Target, a hexapeptide repeat-containing transferase from Campylobacter upsaliensis: MNSSCTFMDRGGITIGDDVFIAPKVCLTTINHDFNPYNRKATFTKLIVIKDRVWIGINATICPGVTIGENSIIATGSVVTKDVPPNVIVGGNPAKILKRL

Starting antibody Fv: VH: EVQLVESGGGLVQPGRSLRLSCAASGFLIFNAYMHWVRQAPGKGLEWVSGILAVLDIKGYADSVKGRFIISRDNAKNSLHLQMNSLRVEDTALYYCAKDRGRVTIRNGHVRGGGIAVWGQGTTVTVSS VL: QSVLTQPPSVSGAPGQRVTISCTGSSSNIGAGLEVHWYQQLPGTAPKLLIYDNNKRPSGVPDRFSGSKSGTSASLAITGLQAEDEADYYCQSYDDSLGTTVFGGGTRLTVL

Co-folded model of the target and the binder:
């Protein structure tokens, strides 16, 4: 059970087979305009999570990110860019820590 | 090999309850988008309910909403459908089914990728 | 009434080509949402025949093909064989309902 996960899914979230998502993960597809005088405007981008991805506890996945198959998102990471397949990423912003 | 075996069907009177079970093998239900689909005698397929287990997102057809409850048991690797306040029009063959995957979640709803594996079904007859 | 409309029956002789239509609306097929097709042989569970409009699962012969245009989809069967006699269902997703939806089914008879 993945209680405490948050997903803002207006932009869509695609999930492949055998994906594991740990507690407290945030998946957000929504941004607001950087212009403070138009902050009410929202923009959405699809998140794609490929097969056999493991997303560690308390990670954040930002709008428009694709996470390649078999990859692991380390605990507490903030993923702002696409993750290639077969890697471990971590940190804020997340960087490749290891190739699998 | 992926297999689904339904059980729990039977003859019941209107207003009564029945619980269907589906034993899954060859994959983990926790990793899947699972469906219940029914087929009344001589009629077509009707989607009843689905559950995306990894995020615990459940969906129901309007015809069963408020009466049926989909659930899963991760330890037993089984899918369930609790059917309450049964009506004659619920009479059907009930299939447990596994989605192909690559589902999309939007606005709290799940769009599947096609229903790839079907059980043989369990018959529910509601009559007085 | 089914959200997706299919003809109740179609027929063809062995070796012929037949098509089965699936007509939706702007809230499903017309919204660009994928169409899947199922074959149900008499007395058996449905089997996925076509997914994502035009893709075949492993083991499905290439004489089965799917297409989609506008608010409608079509299943084509070429080189019709006796074993193709079955019920065929289209399936999509409806944005307005937020649910999976099926067509009413088409019975194919091989003459």

The site spans the target's N-terminal strands and loops, with hydrophobic F7, I15, F20 and I21 and acidic D9 and D17. Heavy-chain CDR-H3 pairs with the backbone of target I13 and I15, while CDR-H1 and CDR-H2 cover hydrophobic side chains. Numbering is sequential along each chain. All structures and outcomes here are computed predictions, not measurements.

## Candidate 1

Heavy-chain V103I, R106I and G108N together rank far worse than the starting design, which remains the parent. Isoleucine still lies against target R10 and G12 but cannot make arginine's hydrogen bonds to the target backbone. Heavy-chain N31 also loses its bond to target D18. No single substitution can be blamed.

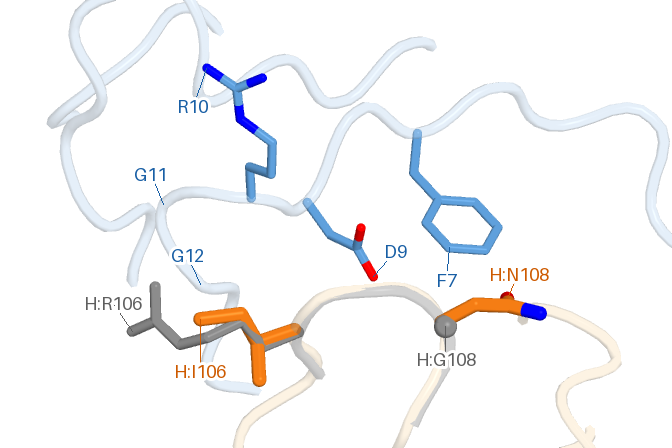
Heavy-chain R106I and G108N near target D9 to G12, with old side chains gray, new ones orange and target residues blue. These views use one predicted model apiece and draw its polar contacts as dashes; the text counts only contacts that most of the models share.

## Candidate 2

Heavy-chain V103K with I105V is predicted to bind better, and becomes the parent. Both positions keep their backbone pairing. Lysine adds a salt bridge to target D17, a hydrogen bond to the G16 backbone and contact with I15, which plausibly outweigh the shorter valine's lost contact with I15.

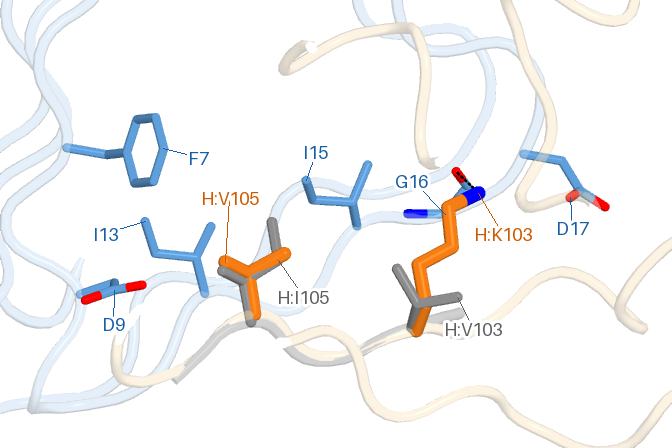
Heavy-chain I105V and V103K with target D9, I13, I15, G16 and D17.

## Candidate 3

Heavy-chain K103I, T104I and V105I underperform the parent in silico. Position 105 reaches target I15 again, but the bonds to target D17, G16 and T14 disappear. Trading these polar contacts for hydrophobic ones appears unfavorable.

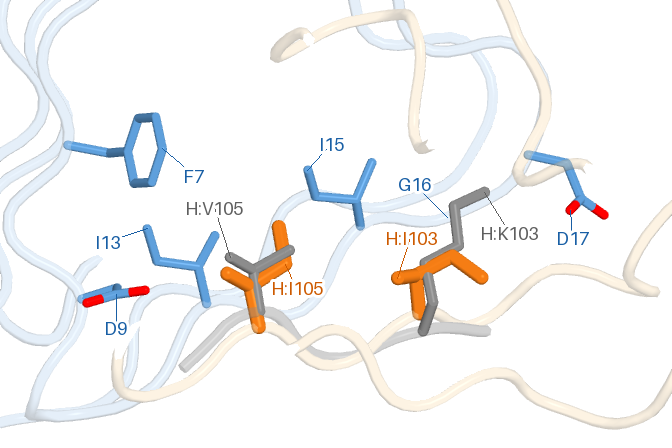
Heavy-chain V105I and K103I with target I13, I15, G16 and D17.

## Candidate 4

Heavy-chain L55G and R106I, with light-chain G98N, are superior by the score, and all carry forward. Glycine gives up leucine's hold on target I15 and I21, and the pose shifts: heavy-chain F30 moves from target F20 to A22 and P23, while heavy-chain L28 takes over at F20. The new isoleucine stays against target G12, and the light-chain asparagine makes no lasting contact. Removing leucine's bulk may permit the new fit, though no substitution is isolated.

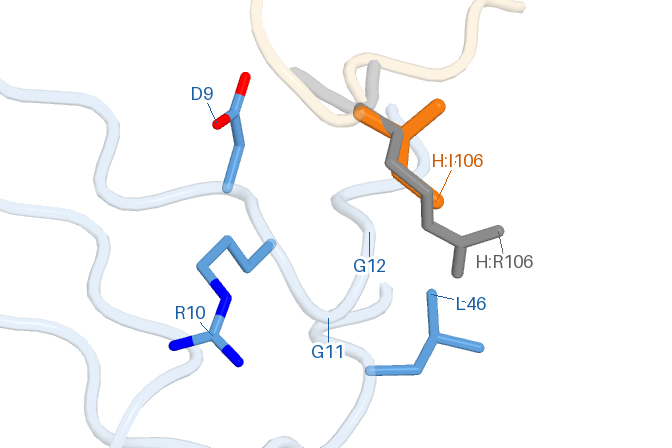
Heavy-chain R106I beside target D9 to G12.

## Candidate 5

Heavy-chain K103E, T104I and V105I are predicted to diminish binding sharply. Backbone pairing in CDR-H3 survives, but heavy-chain F30 leaves target A22 and P23, and heavy-chain V54 loses its backbone bond to target C5. Glutamate near target D17 may add charge repulsion.

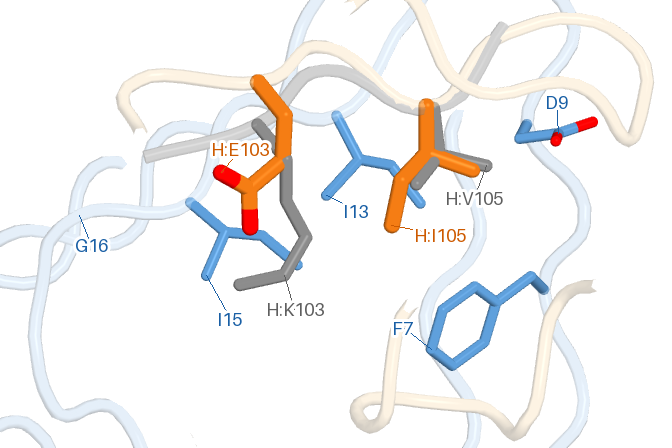
Heavy-chain V105I and K103E with target F7, D9, I13 and I15.

## Candidate 6

Heavy-chain A32T ranks worse. Neither residue steadily touches the target, yet heavy-chain L28 loses target F20 and heavy-chain F30 loses target A22 and P23. The branched threonine may disturb the shape of CDR-H1.

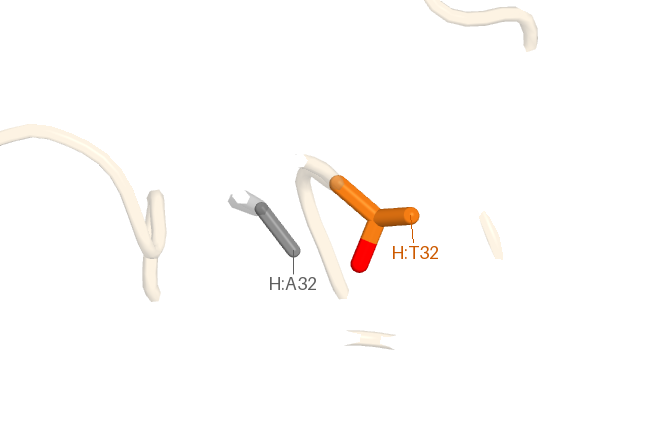
Heavy-chain A32T, with no target residue close enough to draw.

## Candidate 7

Heavy-chain G112A is far inferior by the score. The glycine has no regular target contact, but with alanine the antibody cannot be placed reliably. CDR-H3 may need a backbone conformation or tight space that suits glycine.

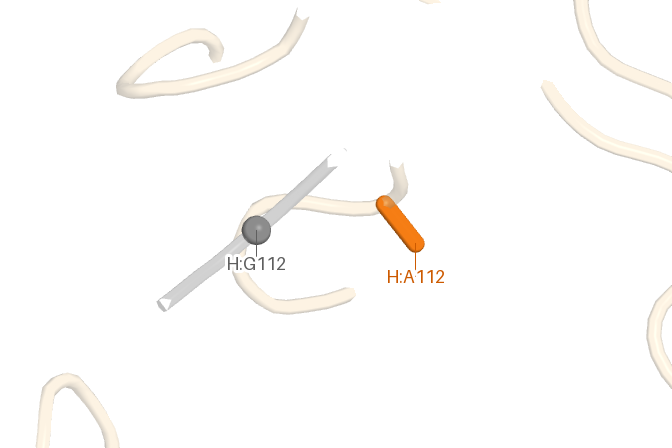
Heavy-chain G112A, with no target residue in drawing range.

## Candidate 8

Heavy-chain L52M, T104D and N107S underperform badly in silico. In the parent, the leucine rests on target F7 and the threonine on target T14, while the asparagine grazes target D9 and R10. The candidate's pose is too uncertain to show which change matters.

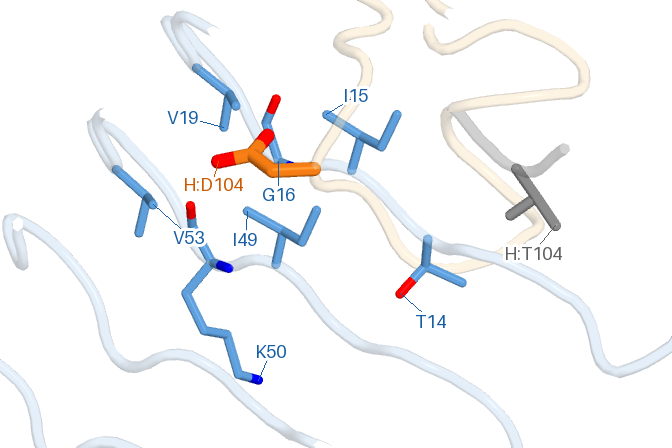
Heavy-chain T104D laid onto the parent's pose, near target T14, I15 and G16.

## Candidate 9

Heavy-chain I29V ranks about level with the parent and is not kept. Neither side chain engages the target consistently, so losing one carbon seems to matter little.

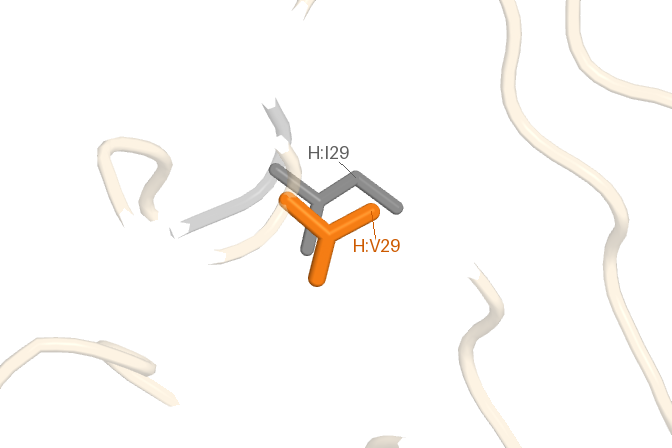
Heavy-chain I29V, with no target residue near enough to show.

## Candidate 10

Heavy-chain I57L, D99S and H109K leave predicted binding about unchanged, and the parent stays. Position 57 loses target F7, the lysine only brushes target D9, and position 99 stays off the interface. Opposing effects could be cancelling.

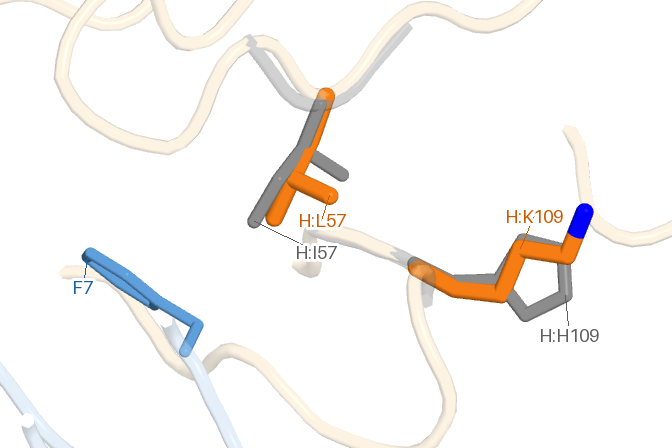
Heavy-chain I57L and H109K with target F7.

## Candidate 11

Heavy-chain D99S alone is predicted to boost binding, giving a new parent. Serine makes no steady target contact either, but its neighbors adjust: heavy-chain G101 replaces R102 in bonding to target D17, and heavy-chain K103 bonds to the backbone of target G16. The benefit seems indirect, perhaps through loop shape or reduced negative charge. The other substitutions in candidate 10 apparently offset it.

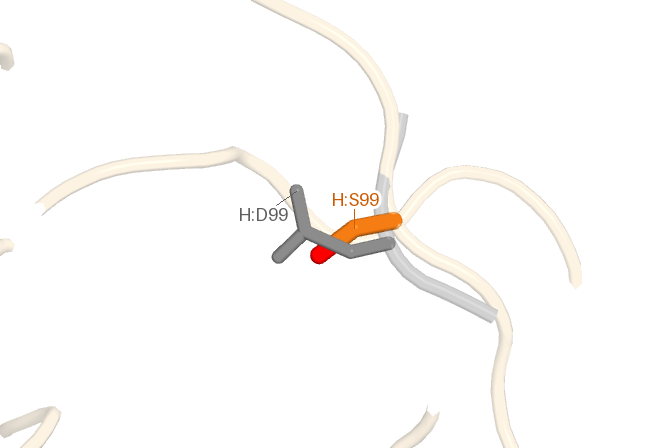
Heavy-chain D99S, with no target residue close enough to draw.

## Candidate 12

Heavy-chain L52S with V54I ranks far worse. Both parent residues contact target F7, and the valine also meets target C5 and I21. No dependable pose emerges; serine may remove hydrophobic cover, or isoleucine may crowd a snug site.

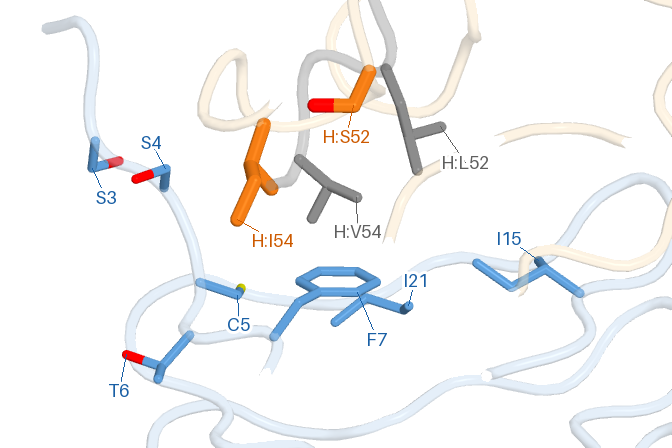
Heavy-chain V54I and L52S laid onto the parent's pose, near target C5, F7 and I21.

## Candidate 13

With heavy-chain F30G, R102Y and I106Q, the design is markedly inferior by the score. The pose moves, and tyrosine finds target F7 and I15. However, glycine abandons target S4 and P23, glutamine leaves target G12, and the backbone bond to target C5 is lost. New salt bridges from heavy-chain K98 to target D17 and D18 evidently do not compensate.

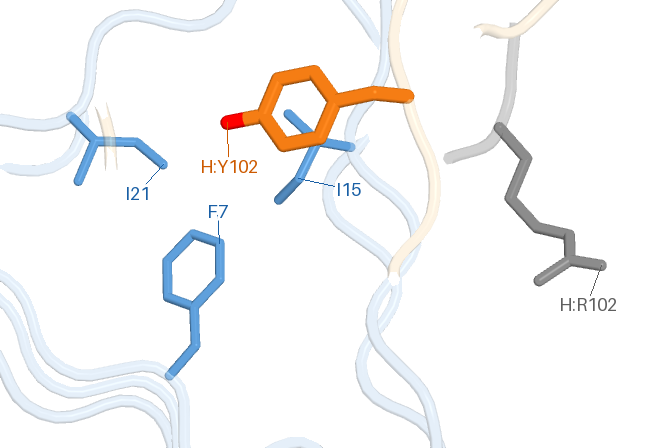
Heavy-chain R102Y near target F7, I15 and I21, with the parent laid onto the new pose.

## Candidate 14

Heavy-chain V105L and N107E are predicted to bind much worse. Both parent residues contact target D9, and the valine also sits against target F7. The new placement is unreliable, but leucine could crowd this spot and glutamate could repel D9.

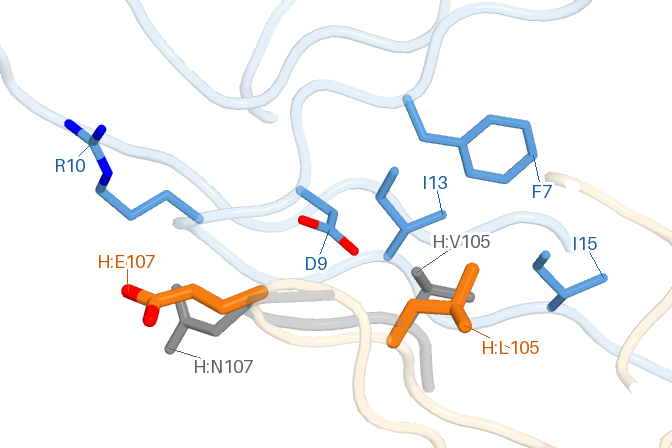
Heavy-chain V105L and N107E with target F7, D9, R10 and I13.

## Candidate 15

Heavy-chain R100K performs much like the parent in silico and is not adopted. Lysine forms a salt bridge with target D17, which arginine only skims. The contacts do not explain why this brings no gain.

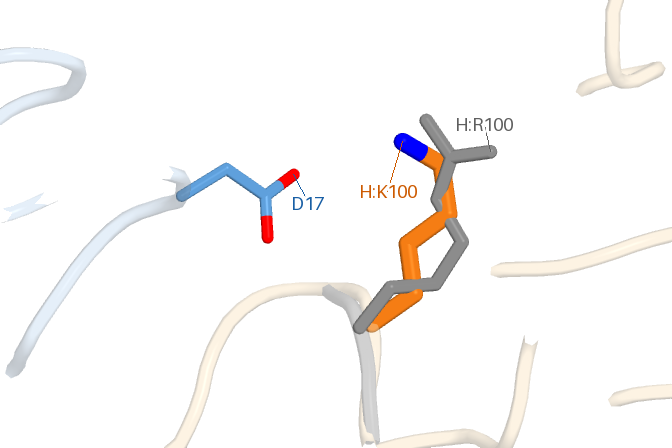
Heavy-chain R100K beside target D17.

## Candidate 16

Heavy-chain F30Q and T104S rank worse. Glutamine lies on target F20 instead of S4 and P23, serine drops the hydrogen bond to target T14, and heavy-chain V54 loses target C5. Either substitution could be responsible.

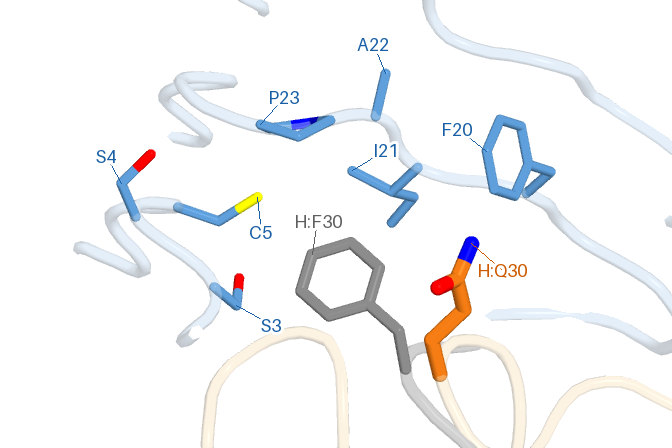
Heavy-chain F30Q among target S4, C5, F20 and P23.

## Candidate 17

Heavy-chain T104H with V105Y is predicted to diminish binding greatly. The parent's threonine bonds to target T14, and its valine pairs with the backbone of target I13. The candidate has no trustworthy pose, perhaps because rings are too bulky for this closely paired stretch.

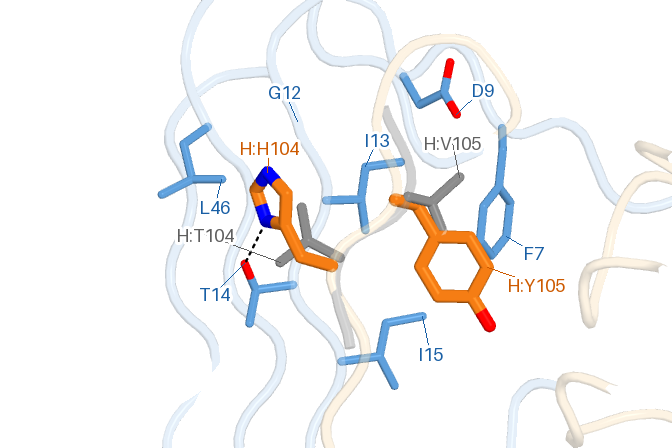
Heavy-chain V105Y and T104H with target F7, D9, I13 and T14.

## Candidate 18

Heavy-chain L28Y is comparable by the score, so the parent stands. Leucine has only marginal contact with target F20 in this parent and tyrosine has none that persists, suggesting a peripheral position.

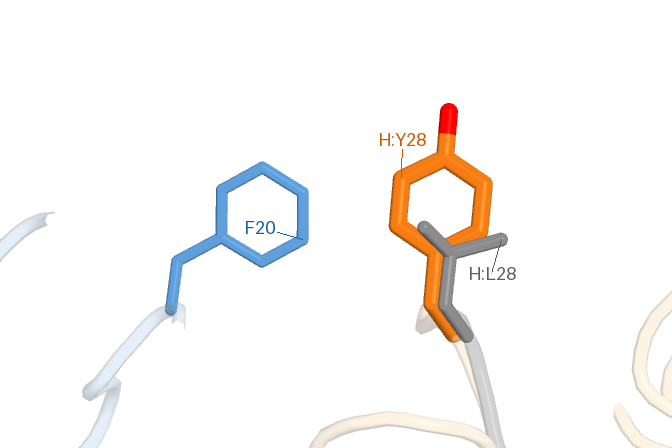
Heavy-chain L28Y near target F20.

## The resulting design

Candidate 11 is the best overall. It carries heavy-chain L55G, D99S, V103K, I105V and R106I plus light-chain G98N, ranks far better than the start, and has a confidently predicted interface.

Its sequence: VH: EVQLVESGGGLVQPGRSLRLSCAASGFLIFNAYMHWVRQAPGKGLEWVSGILAVGDIKGYADSVKGRFIISRDNAKNSLHLQMNSLRVEDTALYYCAKSRGRKTVINGHVRGGGIAVWGQGTTVTVSS VL: QSVLTQPPSVSGAPGQRVTISCTGSSSNIGAGLEVHWYQQLPGTAPKLLIYDNNKRPSGVPDRFSGSKSGTSASLAITGLQAEDEADYYCQSYDDSLNTTVFGGGTRLTVL

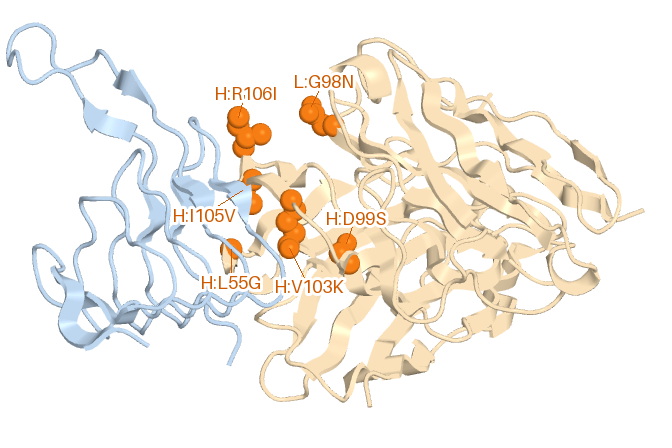
The whole final complex, with the target pale blue, the binder pale orange and side chains that differ from the start as orange spheres.

The predictions favor a CDR-H3 that pairs, backbone to backbone, with target I15 and I13 through heavy-chain 103 and 105, and offers the backbone of heavy-chain 107 and 108 to target D9. The preferred heavy-chain combination is lysine at 103, near the target's acidic D17, compact threonine and valine at 104 and 105, and serine over aspartate at 99.

They also favor hydrophobic heavy-chain L52, V54 and I57 around target F7, with V54 bonded to the backbone of target C5, and aromatic heavy-chain F30 against target S4 and P23. Heavy-chain framework residues R72 and N74 hydrogen-bond to the target's N-terminus.

Single substitutions argue against enlarging heavy-chain A32 or G112, although neither steadily touches the target. Combined substitutions argue, less certainly, against acidic residues at heavy-chain 103, 104 and 107, extra bulk at 104 and 105, and removing the ring at 30.